The starting design is a helical minibinder of 88 residues that lies against an RRM domain-containing protein from Laurasiatheria. Its second helix runs across a largely hydrophobic patch on the target's helices, while its fourth meets a neighbouring loop. All structures and outcomes described here are computed predictions rather than measurements, and real binding may differ.

The target sequence is: RPPDLPLEKPVPDYLPNYILFLNNLPEETNKMMLSMLFNQFPGFKEVHLVPGRHDIAFVEFENDGQARAARDALQGFKITPSHAMKITYAKK

The starting binder sequence is: GPEEVVREAAKLGKSPRERIAYVAIALRLYLRRIMRNRSRRRRRRSLRRVIRFLSARLKKLDPKSPEGASIADVIEDAEELLEEVAAQ

Computed backbone of the complex, before any changes:
């Protein structure tokens, strides 16, 4: 059985996890684009899109240290000139 | 180089808007890779090459078009990085 951090819905602030919450995403954003960005970081596991909400996504890592490193590196990344990606820690 | 980066990234998009986004992503990732090089001289040289290539490309585009605006924004990022390297 694979180690599982499936996020079928937004993760509340109260759950300990290794999940980044992305927002301010442009309409053309897709799973491949986000995977392209996050796959460069150790521990990247998966991108989860939210049906009906193009502007947000979740990105899962193996641990919080790896997630923190990716968050710091990609904070404000511009997929388009009008959208700087906002990345928050899903839990603190 | 930047020429290959643009060409390979554009292949990933199924629509003009997707291709523009993929190219912008790939170029910014390429800039980040340049900045990891420990040689200040190589970082400077590589950034100048990107700026020259993209500037030439931008001259062929309407700067108010989505592609032109995207390319211009990447150029601004690269110029800012070049200034940072010069300050080191």

Along the binder's second helix, Glu18, Ala21, Tyr22, Ile25 and Leu29 together cover target Met32, Met33, Met36 and Leu37, with Ile25 also reaching target Phe77 and Ile79. Arginines on the same helix add polar contacts: Arg17 forms salt bridges with target Glu27 and Glu28, and Arg28 and Arg32 hydrogen-bond to the target backbone. From the fourth helix, Ser70 and Asp73 rest against target Pro81, and Asp73 pairs with target Lys78. Each trial applies substitutions to the best binder so far, called the baseline.

In the S70E variant of the first trial, the binder's predicted hold on the target is weaker. Binder Ser70 sits against target Pro81, whereas the glutamate cannot be placed with confidence. A longer, charged side chain may be awkward beside the proline ring, but there is no reliable geometry to confirm this. The starting design remains the baseline.

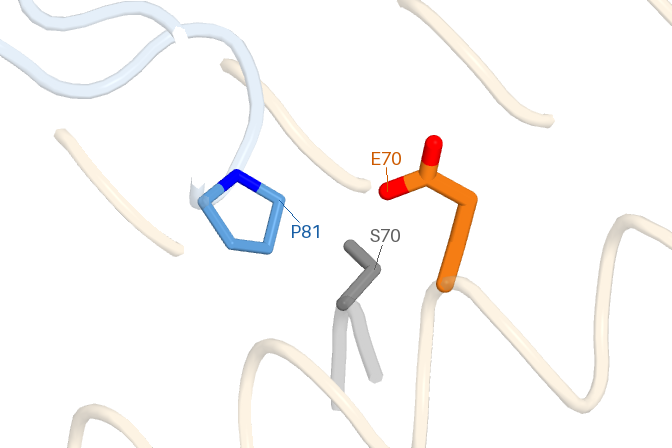
The S70E substitution beside target Pro81, with the old side chain in gray, the new one in orange and target residues in blue. Throughout, dashed lines are the polar contacts of just the one model drawn; the discussion ignores those that don't recur across predictions.

The likely effect of Y22F, in the second trial, is that binding gets stronger. Removing the hydroxyl costs a hydrogen bond to target Asn30, but the ring keeps its place against target Met32, Met33 and Met36. Elsewhere, binder Leu12 now meets target Met32, and binder Arg28 lies against the similarly charged target Lys78. The ring thus seems to matter more than the hydroxyl, as suits a surface of nonpolar methionines. Phe22 is carried forward.

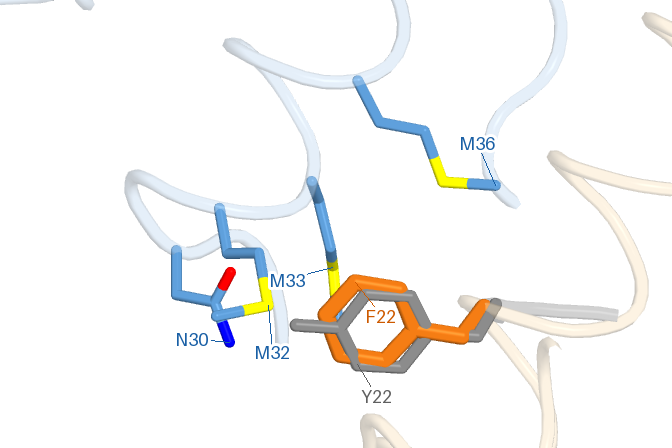
The Y22F substitution with target Asn30, Met32, Met33 and Met36.

Swapped into the baseline in the third trial, A21M greatly boosts predicted binding. Binder Ala21 reaches only target Met33, while the methionine keeps that contact and extends to Pro26, Glu28 and Thr80 in the target's loops. Binder Arg17 also settles against target Glu28. A long, flexible hydrophobic side chain plausibly fills space that a methyl group leaves empty, and Met21 joins the baseline.

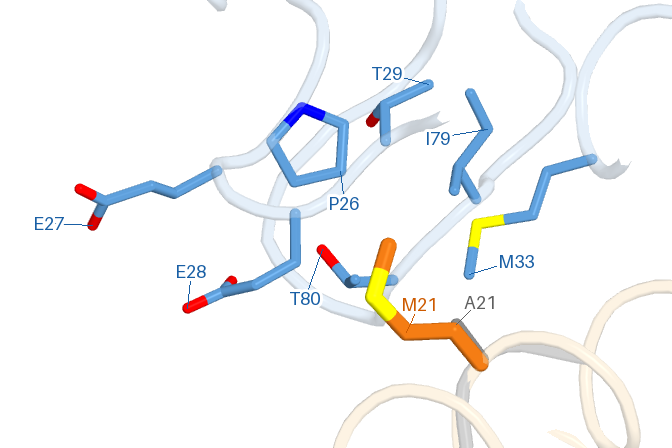
The A21M substitution among target residues including Pro26, Glu28, Met33 and Thr80.

The fourth trial compares M21I + R28Q + D73I with the baseline, and the computed outcome is strongly negative for binding. Binder Ile21, shorter than methionine and branched, no longer reaches target Pro26. Gln28 keeps the contact with target Phe77 and the hydrogen bond to the backbone of target Lys78, while binder Ile73 replaces the salt bridge to that lysine with simple packing. Binder Ile25 and Leu29 both lose target Phe77, and Ile25 also loses target Ile79. The hydrophobic centre appears to loosen, though no single substitution can be blamed, and none is kept.

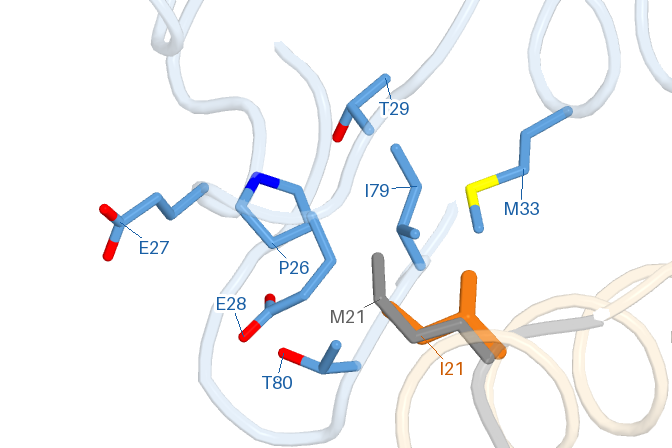
The M21I substitution with nearby target residues, including Pro26, Glu28, Met33 and Thr80.

According to the prediction for the fifth trial, R32I makes the binder worse at holding the target. Isoleucine preserves the contact with target Phe77, but its side chain cannot replace the arginine's hydrogen bond to the backbone of target Ala73. In this background the loss apparently goes uncompensated, so the baseline retains Arg32.

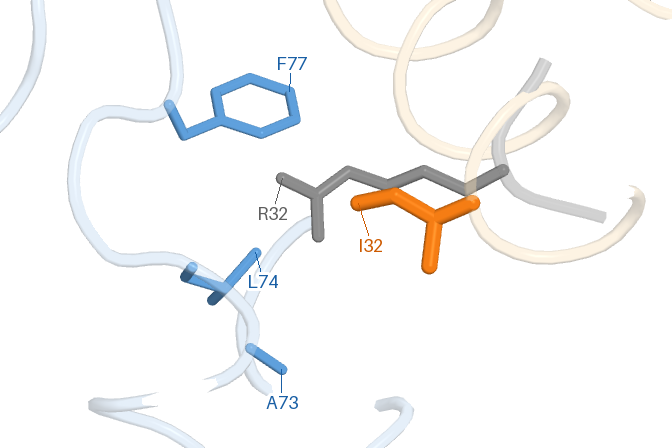
The R32I substitution beside target Ala73, Leu74 and Phe77.

In the sixth trial, the A26G + R28G + K64D variant is predicted to perform better against the target than the baseline. Binder position 26 only grazes target Met36 as either alanine or glycine, and position 64, in a loop, makes no lasting contact. The clearest change is at binder position 28, where glycine gives up the arginine's packing and backbone hydrogen bond but also removes a positive charge from beside target Lys78. Binder Met21 gains target Ile79, while binder Ile25 loses target Phe77. Relief of repulsion may contribute, although the trial does not isolate it. All three substitutions are carried forward.

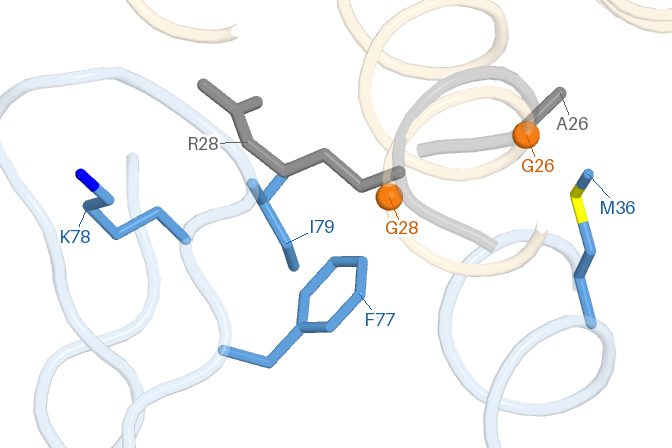
The R28G and A26G substitutions with target Met36, Phe77, Lys78 and Ile79.

In the V5I + G28R + R32M variant of the seventh trial, the binder's modelled hold is much weaker. The restored Arg28 lies against target Phe77 and again brings its charge near target Lys78, now without the backbone hydrogen bond. Methionine at binder position 32 touches target Leu74 and Phe77 but forfeits the bond to target Ala73, and position 5, in the first helix, has no steady contact. Binder Met21 also loses target Pro26 and Ile79. Repulsion and poorer seating may both play a part, and the baseline stands.

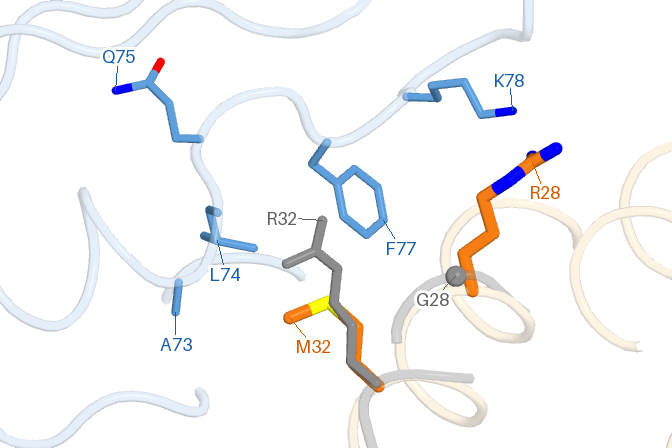
The R32M and G28R substitutions near target Ala73, Leu74, Phe77 and Lys78.

The expected effect of V5I + R32I + D73S, in the eighth trial, is stronger binding. Binder Ile5 again has no steady contact, and Ile32 again keeps target Phe77 while losing the backbone hydrogen bond. Binder Ser73 stays against target Pro81, but the salt bridges from binder Asp73 and Asp77 to target Lys78 both disappear. Binder Leu29 gains target Gln40. These contacts do not readily explain the improvement. Because R32I alone is unfavourable in an earlier background, either its effect depends on its neighbours or the other substitutions outweigh it. This variant becomes the baseline.

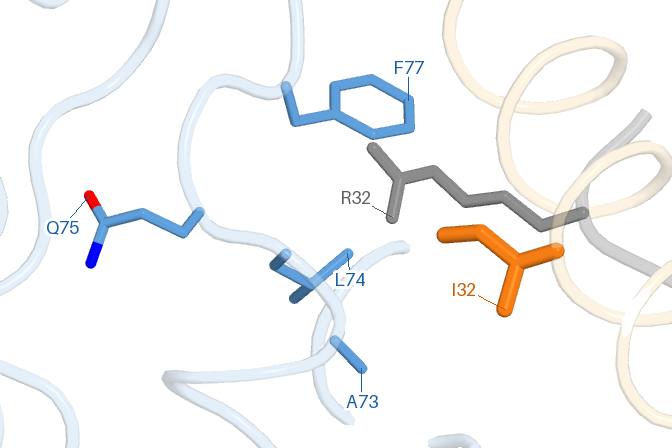
The R32I substitution with target Ala73, Leu74, Gln75 and Phe77.

Introduced into the baseline in the ninth trial, A9D + L12E + F22M severely impairs computed binding. On the binder's first helix, Ala9 brushes target Met36 and Leu12 rests on target Met32, whereas neither acidic replacement holds a contact. Binder Met22 meets the same target methionines as phenylalanine, and binder Asp77 regains its salt bridge to target Lys78. Carboxylates are probably poor neighbours for this nonpolar surface, and losing the aromatic ring may add to the cost. The substitutions are discarded.

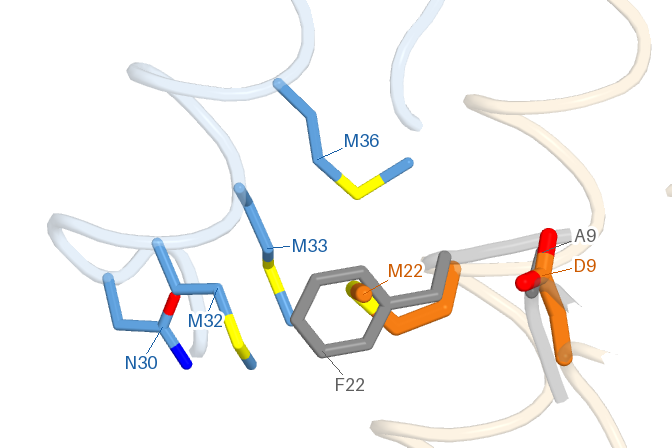
The F22M and A9D substitutions with target Asn30, Met32, Met33 and Met36.

For R38P + K59A + A69L, the tenth trial, the computed outcome is essentially flat relative to the baseline. Binder positions 38, in a loop, and 59, in the third helix, have no stable contact before or after. On the fourth helix, Leu69 only skims target Pro81, as alanine does, so its added bulk appears to find little to cover. The baseline is unchanged.

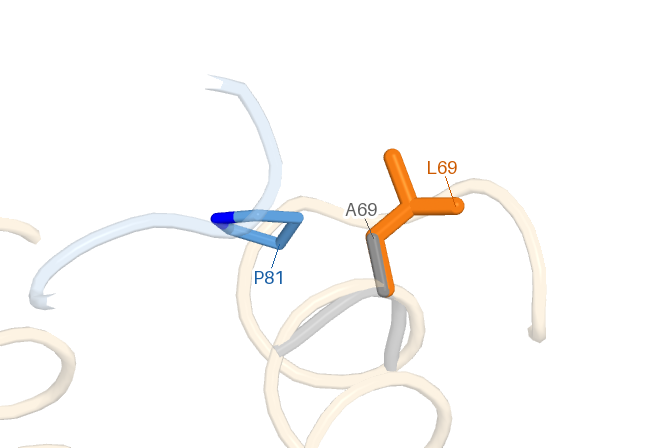
The A69L substitution near target Pro81.

According to the prediction for the eleventh trial, K59A alone makes the binder no appreciably better or worse at holding the target. Neither lysine nor alanine engages the target from this position, which fits the neutral result. The binder keeps Lys59.

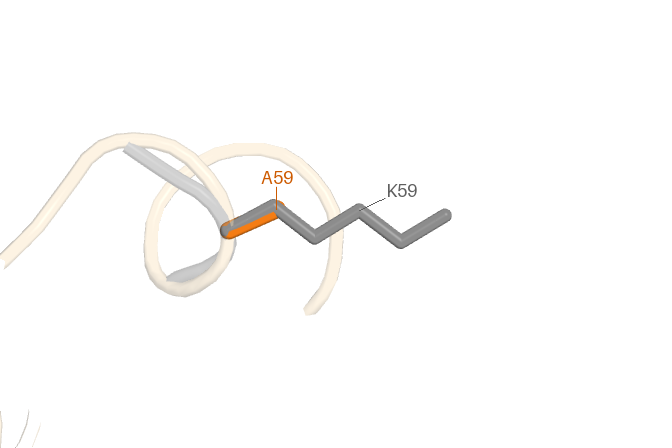
The K59A substitution, with no target residue close enough to be drawn.

In the twelfth trial, the R38P + S55T + I71V variant is modelled as performing about on par with the baseline. These positions lie in a loop, the third helix and the fourth helix of the binder, respectively, and none makes a persistent target contact in either form. The substitutions seem tolerated but are not adopted.

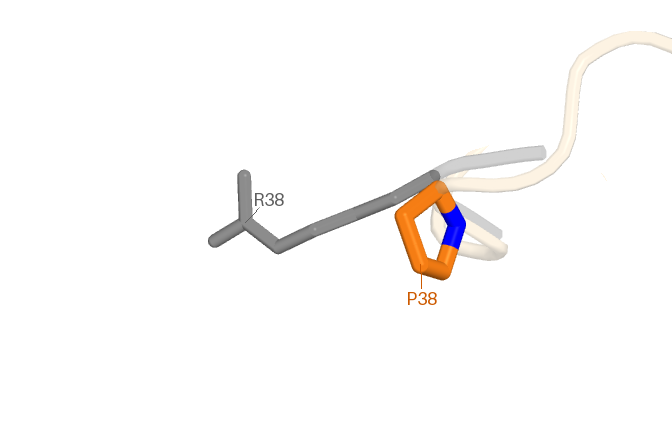
The R38P substitution, with no target residue near enough to appear.

In the M21D variant of the thirteenth trial, the predicted hold on the target is far weaker. In the baseline, binder Met21 sits among target Glu28, Thr29, Met33 and Ile79, whereas the aspartate has no reliably defined position. A short, charged side chain presumably cannot fill this partly hydrophobic site, and it may also be repelled by target Glu28. Met21 stays.

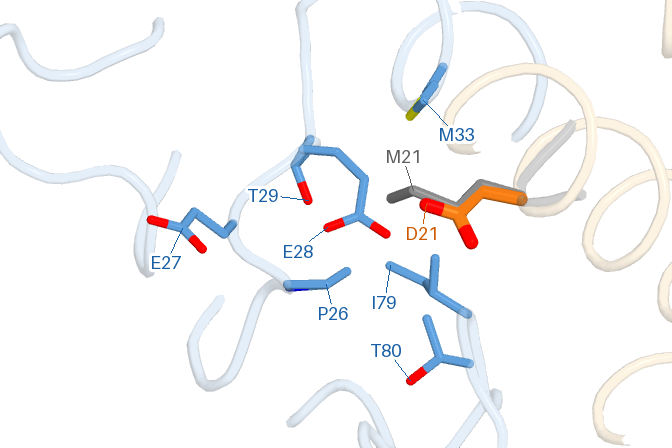
The M21D substitution among target residues including Glu28, Thr29, Met33 and Ile79.

The likely effect of M21L + F22D + G28V, in the fourteenth trial, is that binding gets much weaker. The baseline's Met21 and Phe22 both pack around target Met33, and its Gly28 just grazes target Phe77, but none of the replacements can be located with confidence. Placing an aspartate against the target's methionines is a plausible cause, although the other substitutions cannot be excluded. The baseline is retained.

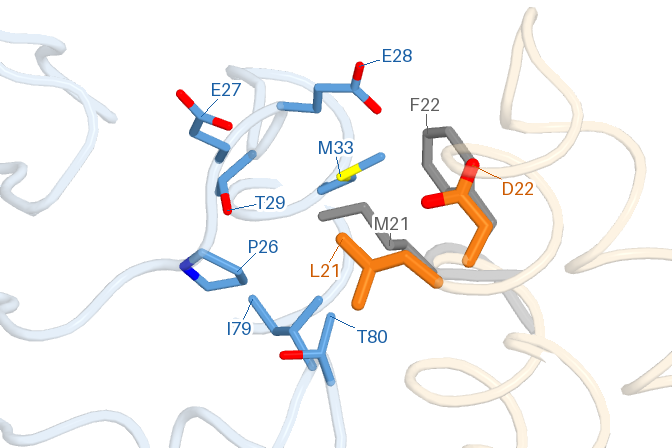
The M21L and F22D substitutions, overlaid on the earlier design's pose, near target Glu28, Thr29, Met33 and Ile79.

Swapped into the baseline in the fifteenth trial, M21L + F22L + A69K sharply reduces predicted binding. The well-defined contacts of binder Met21 and Phe22 give way to uncertain placements, as does the light contact of binder Ala69 with target Pro81. Since leucine is itself nonpolar, the result suggests that shape and reach matter at positions 21 and 22, though the new lysine could also contribute. Nothing is carried forward.

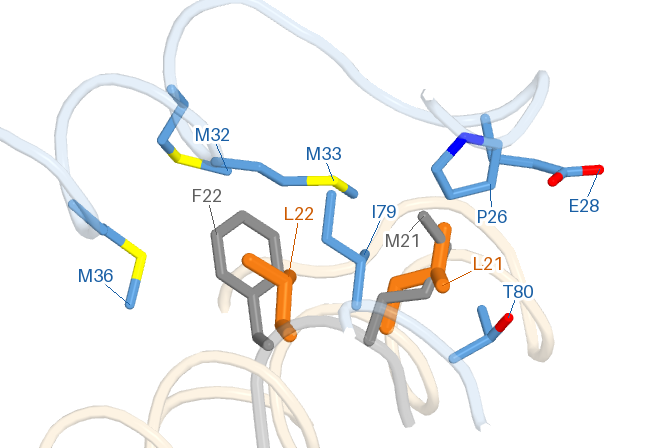
The M21L and F22L substitutions with target residues including Glu28, Met32, Met33, Met36 and Ile79.

The sixteenth trial sets L29V + I32W + S70M against the baseline, and the computed outcome is strongly negative for binding. The shorter binder Val29 keeps target Leu37 and Gln40 but loses target Met36. Binder Trp32 lies against target Gln40, Phe41 and Ala73 instead of Phe77, which binder Ile25 now touches. Binder Met70, like serine, makes only glancing contact with target Pro81. Shrinking one side chain and enlarging its helical neighbour may spoil the fit, but their effects cannot be separated, and the variant is set aside.

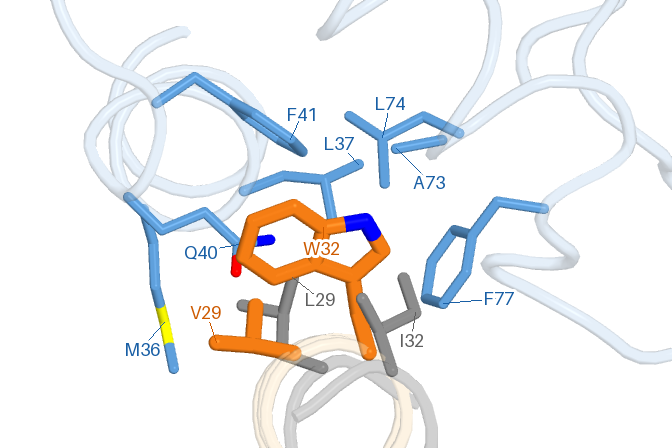
The L29V and I32W substitutions with target Met36, Leu37, Gln40, Phe41, Ala73 and Phe77.

The best design overall is therefore that of the eighth trial, which differs from the start by V5I + A21M + Y22F + A26G + R28G + R32I + K64D + D73S. It is predicted to bind far better than the starting design, and its interface is modelled with confidence.

Its sequence is: GPEEIVREAAKLGKSPRERIMFVAIGLGLYLIRIMRNRSRRRRRRSLRRVIRFLSARLKKLDPDSPEGASIASVIEDAEELLEEVAAQ

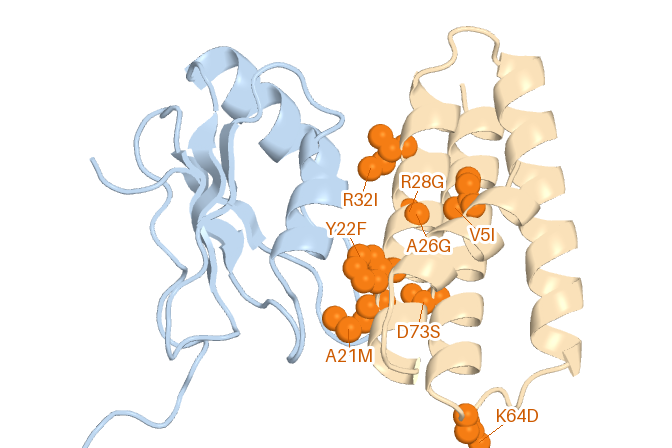
The whole final complex, with the target in pale blue, the binder in pale orange and the side chains that differ from the start as orange spheres.

For this target, the predictions favour a binder helix that lays a well-fitted hydrophobic face across target Met32, Met33, Met36 and Leu37 and on to Phe77 and Ile79. The clearest preferences, each supported by a single substitution, are a long, flexible methionine at binder position 21 and phenylalanine over tyrosine at position 22. Medium-sized aliphatic side chains at binder positions 12, 25, 29 and 32 complete the face, although isoleucine at 32 is favoured only in combination with other substitutions. At the edges, binder Arg17 pairs with target Glu28, and the small binder Ser73 rests on target Pro81.

The predictions disfavour acidic residues at binder positions 21 and 70. With less certainty, because the evidence comes from combined substitutions, they also disfavour acids at positions 9, 12 and 22, branched replacements for Met21 or Phe22, an arginine at position 28 beside target Lys78, and a smaller residue at 29 paired with a bulky one at 32. Trials confined to positions with little or no target contact leave predicted binding about the same. Overall, the favoured binders can spare several hydrogen bonds and salt bridges while keeping close hydrophobic packing around target Met33.